A phenylalanine sits on a helix of the endoribonuclease YbeY from Verrucomicrobiota, offering a binder a greasy ring to grip. Around it, nonpolar side chains mingle with acidic ones.

The target sequence: MVEPEIRTRPSMNLEVDNSSLGISLVISNLHPRLFLCETRLEEFFQSVLSLYPNGPQGDLSIVFMEREAHNKLHGEFLNDYRPTDVITFPPDPEEGMAGEICVSVEQADEESRARDIPFAREMSLYLIHGWLHLVGFDDIEKVEQQQMRFEEERSLQYVNKLGVWPDFSLAPAAS

The starting design, an 80-residue minibinder: DEEERRRSRRDLRKLIRIFARLYIEITRIARESEDVEEAKKKARKIFDEILKEDGIDDPEYREKLERLFEFLLDMIIKRR

Co-folded model of the target and the binder:
């Protein structure tokens, strides 16, 4: 169970300084068909992190996985409070970890197709959702779900305003 | 008992981290090695080092990690 930490919404500041102080992004792309630009992904995360200045500090590990491995991880370790599309590992200050976010790439591909939205948009939502869990938001209770949806939308709107969408694409499986 | 539950949760999170770390390391080994048998030896060496570092004493958890290690070998190295 992740220990939640509830924070007051920060004031909007368009002249955002390096609000990622104490966060180091560690990106691991373990999916052979996923293409991403690390610079774009870092810009995306900088914008999202700036909305939560009191969030966890340290290394933030982002892992993109094939479905088989993601499902194995979930099935072996059963985490009833996490969605099956994203697995988060909570902050660990003793180890210098802000947390870890593990994403099922095929799940994002399927959901984006089912909802007729861009793949990169679904991937961005998964990352924001995972980060919000690490900040201390949860989605077990209905009131919490409403707050989570609000924070997701606020983050997505800010990303859109700044034009810092990550550059994700997925090559076809038949190749 | 409250303390036993805390220890169990801490152990579970450690096991999840080990699995993710193994996945990352085995993927790297597979990309660097062209010889399947060499890759398997390197992977086993890293797995043994991680177990030694983390001090997992519970035989059930060690057996689970062994099964997860074999799963990763099969998925990443042997199927390539």
């Amino acid at each position: 169970m992740v220990e939640p930490e509830i924070r007051t919404r920060p004031s909007m500041n368009l002249e955002v300084d390096n609000s990622s102080l104490g966060i180091s992004l560690v990106i691991s792309n373990l999916h052979p068909r996923l293409f991403l630009c690390e610079t774009r992904l870092e810009e995306f995360f900088q914008s999202v992190l700036s909305l939560y200045p009191n969030g966890p500090q340290g290394d933030l590990s982002i892992v993109f996985m094939e479905r088989e491995a993601h499902n194995k991880l979930h099935g072996e370790f059963l985490n009833d409070y996490r969605p099956t599309d994203v697995i988060t590992f909570p902050p660990d200050p003793e180890e210098g970890m802000a947390g870890e976010i593990c994403v099922s790439v095929e799940q994002a591909d399927e959901e984006s197709r089912a909802r007729d939205i861009p793949f990169a948009r679904e991937m961005s939502l998964y990352l924001i959702h995972g980060w919000l869990h690490l900040v201390g938001f949860d989605d077990i209770e209905k009131v919490e779900q409403q707050q989570m949806r609000f924070e997701e939308e606020r983050s997505l709107q800010y990303v859109n305003k700044l034009g810092v969408w990550p550059d994700f694409s997925l090559a076809p499986a038949a190749s | 008992d409250e303390e036993e539950r805390r220890r169990s949760r801490r152990d579970l999170r450690k096991l999840i981290r080990i699995f993710a770390r193994l996945y990352i390391e085995i993927t790297r080994i597979a990309r660097e090695s062209e010889d399947v048998e060499e890759a398997k030896k390197k992977a086993r060496k890293i797995f043994d080092e991680i177990l030694k570092e983390d001090g997992i004493d519970d035989p059930e958890y060690r057996e689970k990690l062994e099964r997860l290690f074999e799963f990763l070998l099969d998925m990443i190295i042997k199927r390539r």

Every structure here, and every gain, loss or tie, is a computational estimate rather than a measurement.

That phenylalanine is the target's Phe77. At the start, the binder's first helix meets it with Leu12, Leu15, Ile16 and Phe19, while the third helix lies along the target's Glu68, Ala69, Lys72 and Glu76. Each trial modifies the running best.

The first trial is Ala20Ile + Arg31Tyr, and with this pair, affinity will probably increase greatly. Both sit on the first helix. Ala20 only grazes the target's Phe89 and Glu100, whereas the larger isoleucine rests against them, plausibly filling a gap. Position 31 trades a brush with the target's Asn29 for contact with its Met12. The binder also shifts, so its Tyr23 hydrogen-bonds to the target's Glu66 backbone and its Lys64 pairs with the target's Glu76. Neither substitution can take sole credit, and both carry forward.

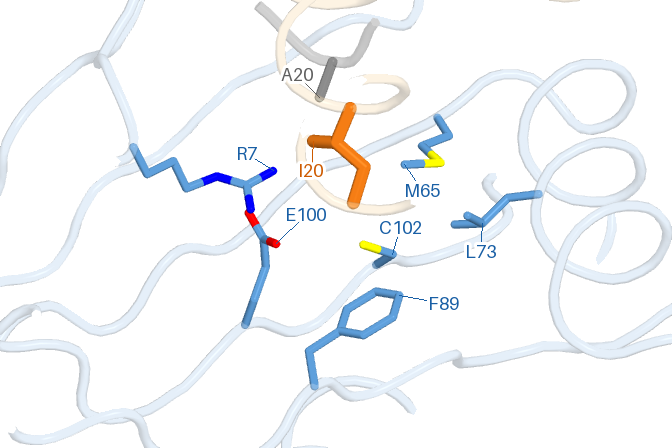
Ala20Ile near the target's Phe89 and Glu100, with the old side chain gray, the new one orange and target residues blue. Here and below, any dashes link polar atoms that lie close in one sampled model; the text counts only contacts that most of the models share.

The Lys64Tyr variant is predicted to bind less tightly than the running best. On the third helix, lysine lies against the target's Glu76 and Phe77, with a salt bridge to Glu76 and a hydrogen bond to its backbone. Tyrosine keeps most of this but replaces the salt bridge with a neutral hydrogen bond. Such similar contacts leave the drop poorly explained. Lys64 stays.

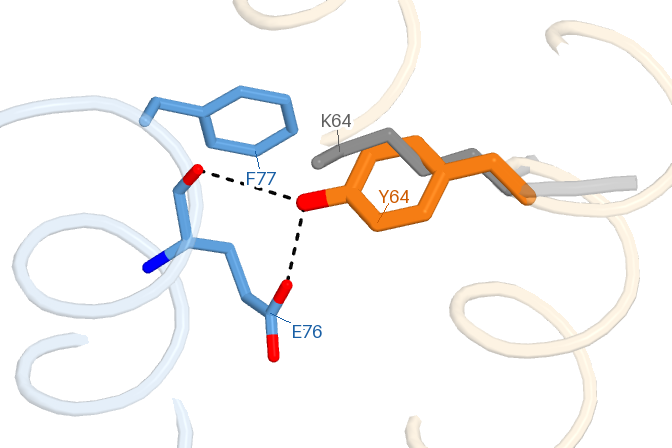
Lys64Tyr beside the target's Glu76 and Phe77.

Binding-wise, the Met75Phe variant is expected to be impaired. This third-helix methionine touches the target's Glu68 and Ala69, and phenylalanine reaches Glu66 as well. However, the binder's Tyr23 loses its hydrogen bond, and its Phe19 and Lys64 lose some packing. A rigid ring may crowd a spot where flexible methionine fits, so Met75 remains.

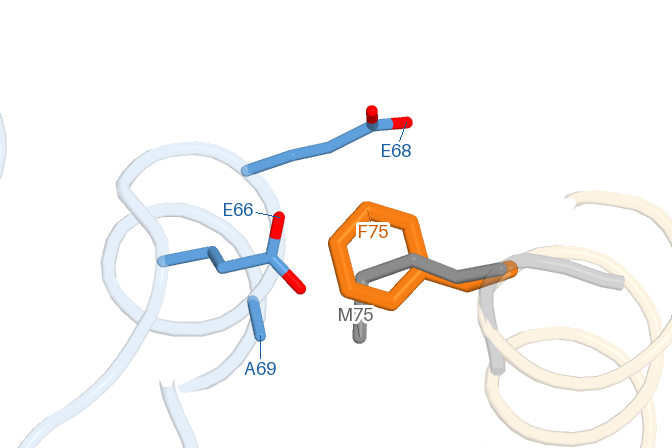
Met75Phe with the target's Glu66, Glu68 and Ala69.

Basically, Phe19Tyr pushes predicted binding upward. The ring still nestles against the target's Lys72, Leu73 and Phe77, and the added hydroxyl hydrogen-bonds to the backbone of Ala69. The binder's Tyr23 and Arg79 also gain contacts with the target's Glu66. The likely benefit is a polar anchor that sacrifices no packing. Tyr19 joins the running best.

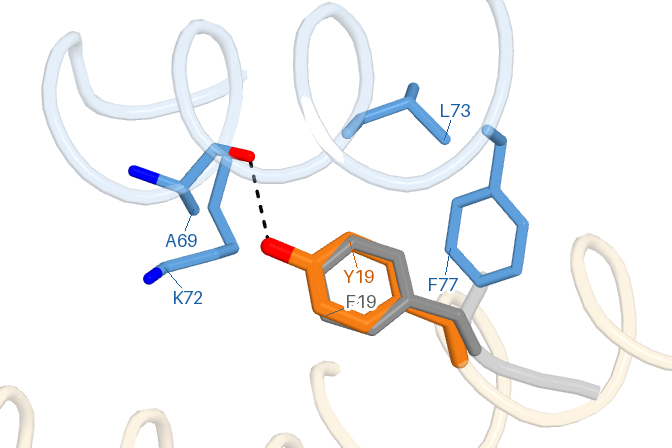
Phe19Tyr among the target's Ala69, Lys72, Leu73 and Phe77.

Consider Leu15Ile. Relative to the running best, computed affinity is lowered. Either side chain touches the target's Phe77, but with isoleucine the binder's Lys64 loses that ring and its Ile16 loses the target's Leu73. Branching close to the helix backbone may disturb the fit of these neighbors. Leu15 is kept.

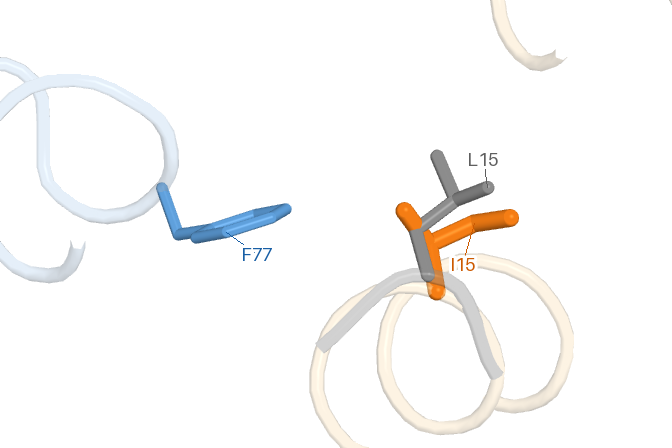
Leu15Ile against the target's Phe77.

With Arg67Phe, affinity will probably stay put. The third-helix arginine forms a salt bridge with the target's Glu76, while phenylalanine only skims Glu76 and Lys72, and the binder's Leu68 slips off Glu76. The bridge seems to be worth little, as is common where water competes for charges. The running best keeps Arg67.

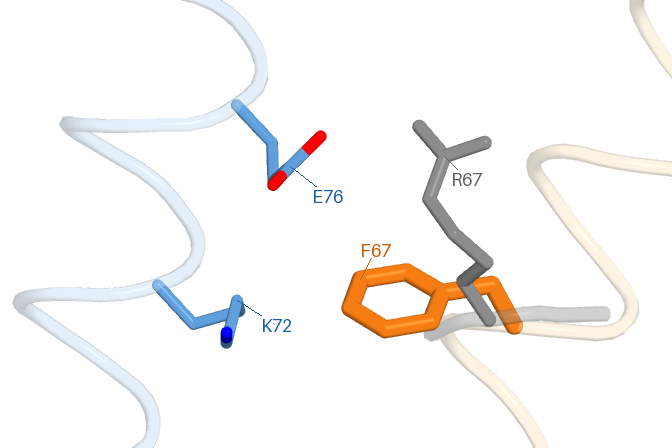
Arg67Phe near the target's Lys72 and Glu76.

The Tyr31Met variant is modelled as binding about as tightly as the running best. By now Tyr31 has no lasting contact with the target, and methionine finds none either, which probably explains the tie. Tyr31 stays.

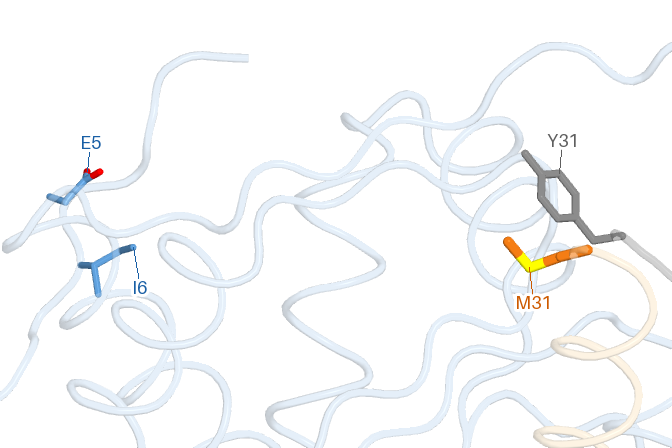
Tyr31Met, with the target's Glu5 and Ile6.

For Phe71Met, predicted binding is impaired. The phenylalanine spans the target's Glu68, Ala69 and Lys72 from the third helix. Methionine misses Ala69, and the binder's Tyr19 loses touch with Lys72. New contacts from the binder's Met75 and Arg79 evidently fail to compensate. A broad, flat nonpolar face seems to suit this stretch of helix, and Phe71 is retained.

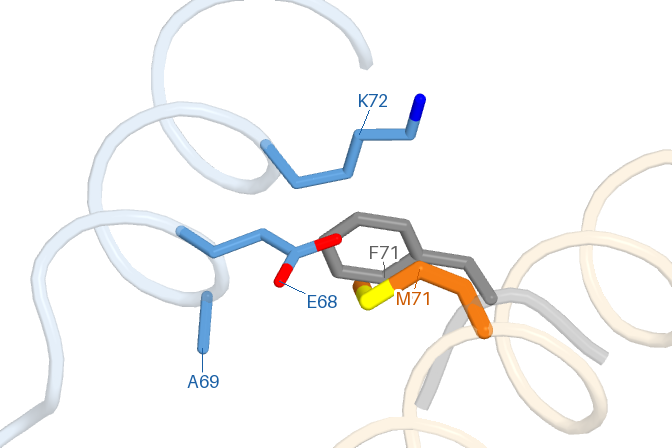
Phe71Met alongside the target's Glu68, Ala69 and Lys72.

Basically, Lys64Arg moves expected binding nowhere. Arginine preserves the salt bridge and backbone hydrogen bond to the target's Glu76, though it gives up lysine's snug fit against Glu76 and Phe77. The two positive side chains look roughly interchangeable, and lysine remains.

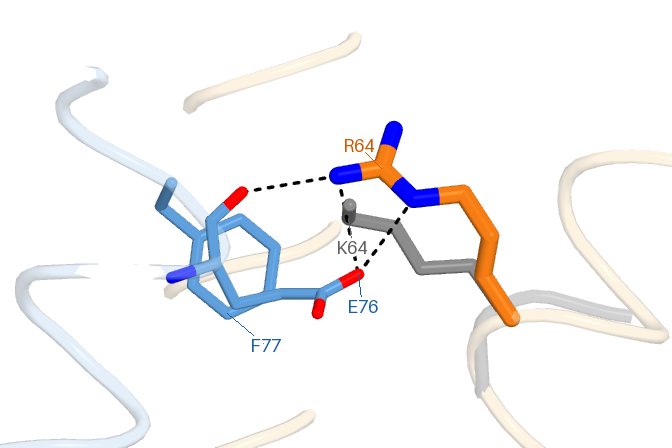
Lys64Arg next to the target's Glu76 and Phe77.

Consider Arg67Lys. Predicted affinity is neither raised nor lowered. The shorter lysine drops the salt bridge to the target's Glu76 and makes no consistent contact in its place, again suggesting that this bridge is dispensable. Arg67 stays.

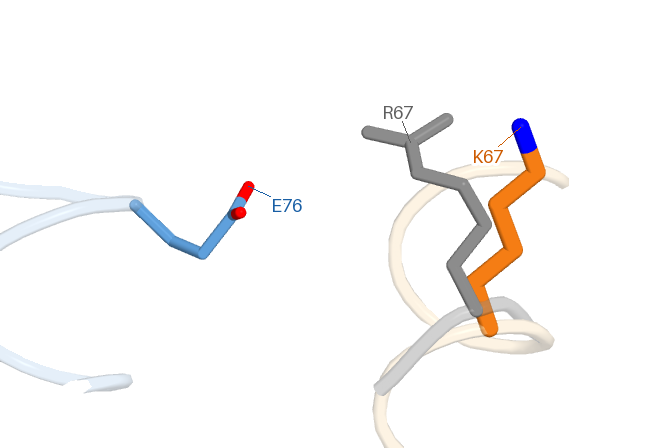
Arg67Lys near the target's Glu76.

In the event of Leu12Met + Tyr31Glu, affinity will probably hold level. Methionine takes over leucine's contact with the target's Phe77, and position 31 remains unengaged. The binder's Arg79 exchanges contacts with the target's Pro32 and Glu66 for a salt bridge to Glu68, while Tyr19 loses the target's Lys72. Position 12 appears to accept another flexible nonpolar side chain, but neither substitution is adopted.

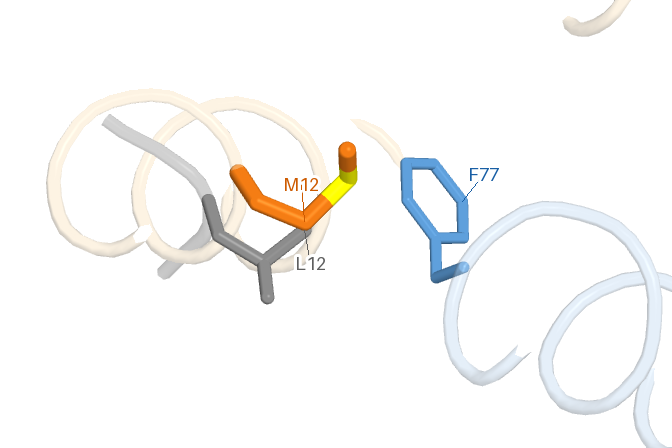
Leu12Met against the target's Phe77.

The Arg10Ala + Tyr19Phe variant is computed to bind less tightly than the running best. Position 10, on the first helix, has no stable target contact in either form. Position 19 loses its hydrogen bond to the target's Ala69 and its contact with Lys72. The binder shifts too, and its Lys64 leaves the target's Phe77. Since adding the hydroxyl alone helped earlier, its removal is the likelier cause. Both substitutions are discarded.

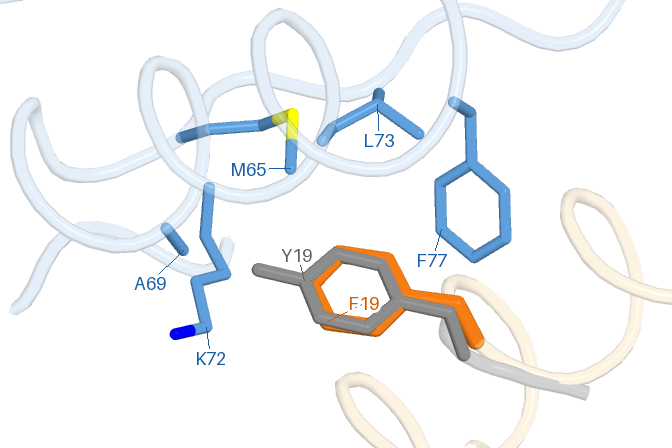
Tyr19Phe among the target's Met65, Ala69, Lys72, Leu73 and Phe77.

Binding-wise, Tyr23Arg + Arg67Gln is predicted to be impaired. Tyr23 covers the target's Leu30, Met65 and Ala69 and hydrogen-bonds to Glu66. Arginine instead meets Val63, hydrogen-bonds to Ser28 and Ser61, and pairs with Glu100. Gln67 swaps the Glu76 salt bridge for contact with the target's Phe77. The binder repositions, breaking Tyr19's hydrogen bond. Position 67 has tolerated other substitutions, so suspicion falls on losing the ring at 23, although that is not tested alone. Neither carries forward.

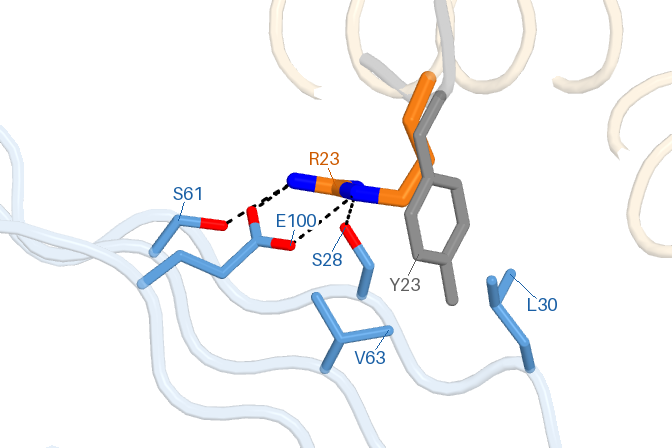
Tyr23Arg with the target's Ser28, Leu30, Ser61, Val63 and Glu100, the old binder laid onto the new pose.

Basically, Lys64Phe pushes modelled binding upward. Phenylalanine surrenders lysine's salt bridge and backbone hydrogen bond to the target's Glu76 but still leans on Glu76 and Phe77. A few contacts elsewhere lapse, including Tyr23's hydrogen bond to the Glu66 side chain. Nonpolar burial beside Phe77 may outweigh these losses. Tyrosine fared worse here, perhaps because its hydroxyl is awkward to accommodate, though that trial also preceded Tyr19. Phe64 enters the running best.

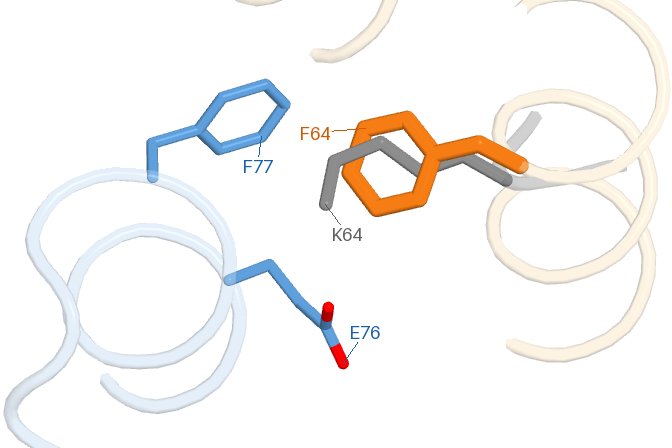
Lys64Phe beside the target's Glu76 and Phe77.

Consider Arg80Leu. Expected affinity is essentially level with the running best. Neither side chain engages the target from the binder's tail, and the contacts gained by the binder's Tyr23, Thr27 and Arg79 make no evident difference. Arg80 stays.

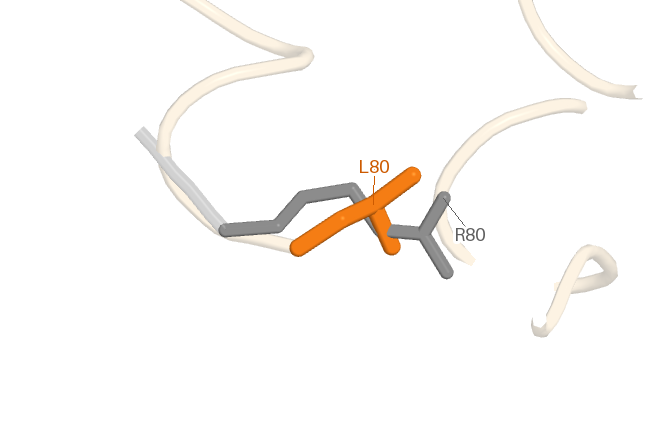
Arg80Leu, with no target residue close enough to draw.

With Phe71Tyr, affinity will probably decrease sharply. Tyrosine hydrogen-bonds to the target's Glu68 backbone and still touches Lys72, which the binder's Tyr19 regains, but the ring's packing against Glu68 and Ala69 is gone. Placing the hydroxyl may pull the ring out of its seat. As with methionine, losing Ala69 accompanies a worse result, and Phe71 stays.

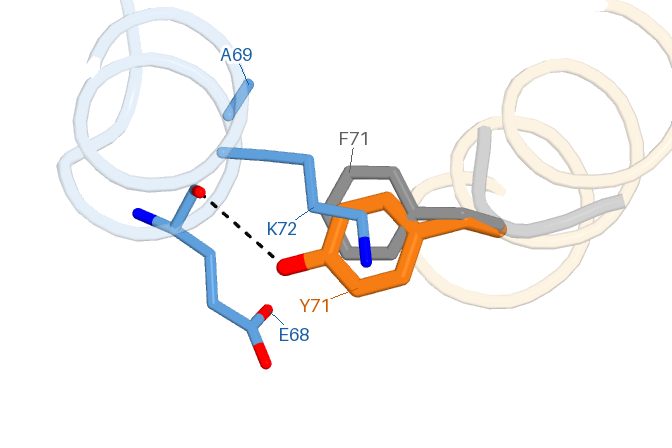
Phe71Tyr alongside the target's Glu68, Ala69 and Lys72.

The best design overall carries Phe19Tyr + Ala20Ile + Arg31Tyr + Lys64Phe. It has a confidently modelled interface and is predicted to bind far better than the start.

Its sequence: DEEERRRSRRDLRKLIRIYIRLYIEITRIAYESEDVEEAKKKARKIFDEILKEDGIDDPEYREFLERLFEFLLDMIIKRR

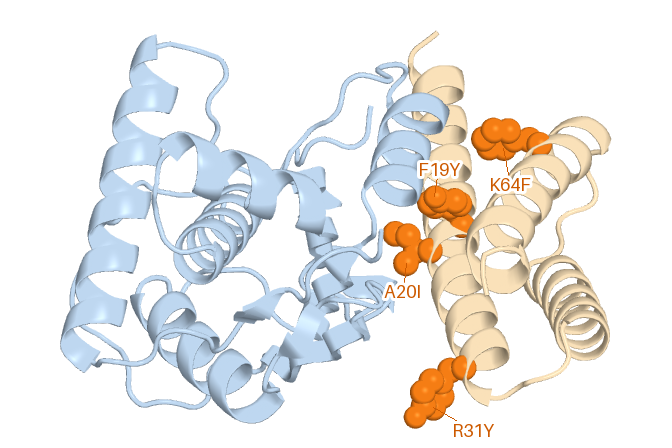
The whole final complex, with the target pale blue, the binder pale orange and side chains that differ from the start as orange spheres.

The predictions favor a nonpolar collar around the target's Phe77, built from the binder's Leu12, Leu15, Ile16, Tyr19, Phe64 and Leu68. They favor tyrosine at 19, bonded to the target's Ala69 backbone, and keeping Tyr23 over the target's Leu30 and Met65. Against the target's Glu68 and Ala69, they prefer phenylalanine at 71 and flexible methionine at 75. Ile20 comes with the largest gain, but its share is unresolved, and it makes no steady contact in the final model. The binder's Arg13 and Arg17 pair with the target's Asp92 but go untested, while positions 31, 67 and 80 look tolerant.

The predictions disfavor isoleucine at 15, phenylalanine at 75, methionine at 71, tyrosine at 64 and especially at 71, and probably arginine at 23. On this surface, an extra hydrogen bond looks most useful when the nonpolar fit survives it.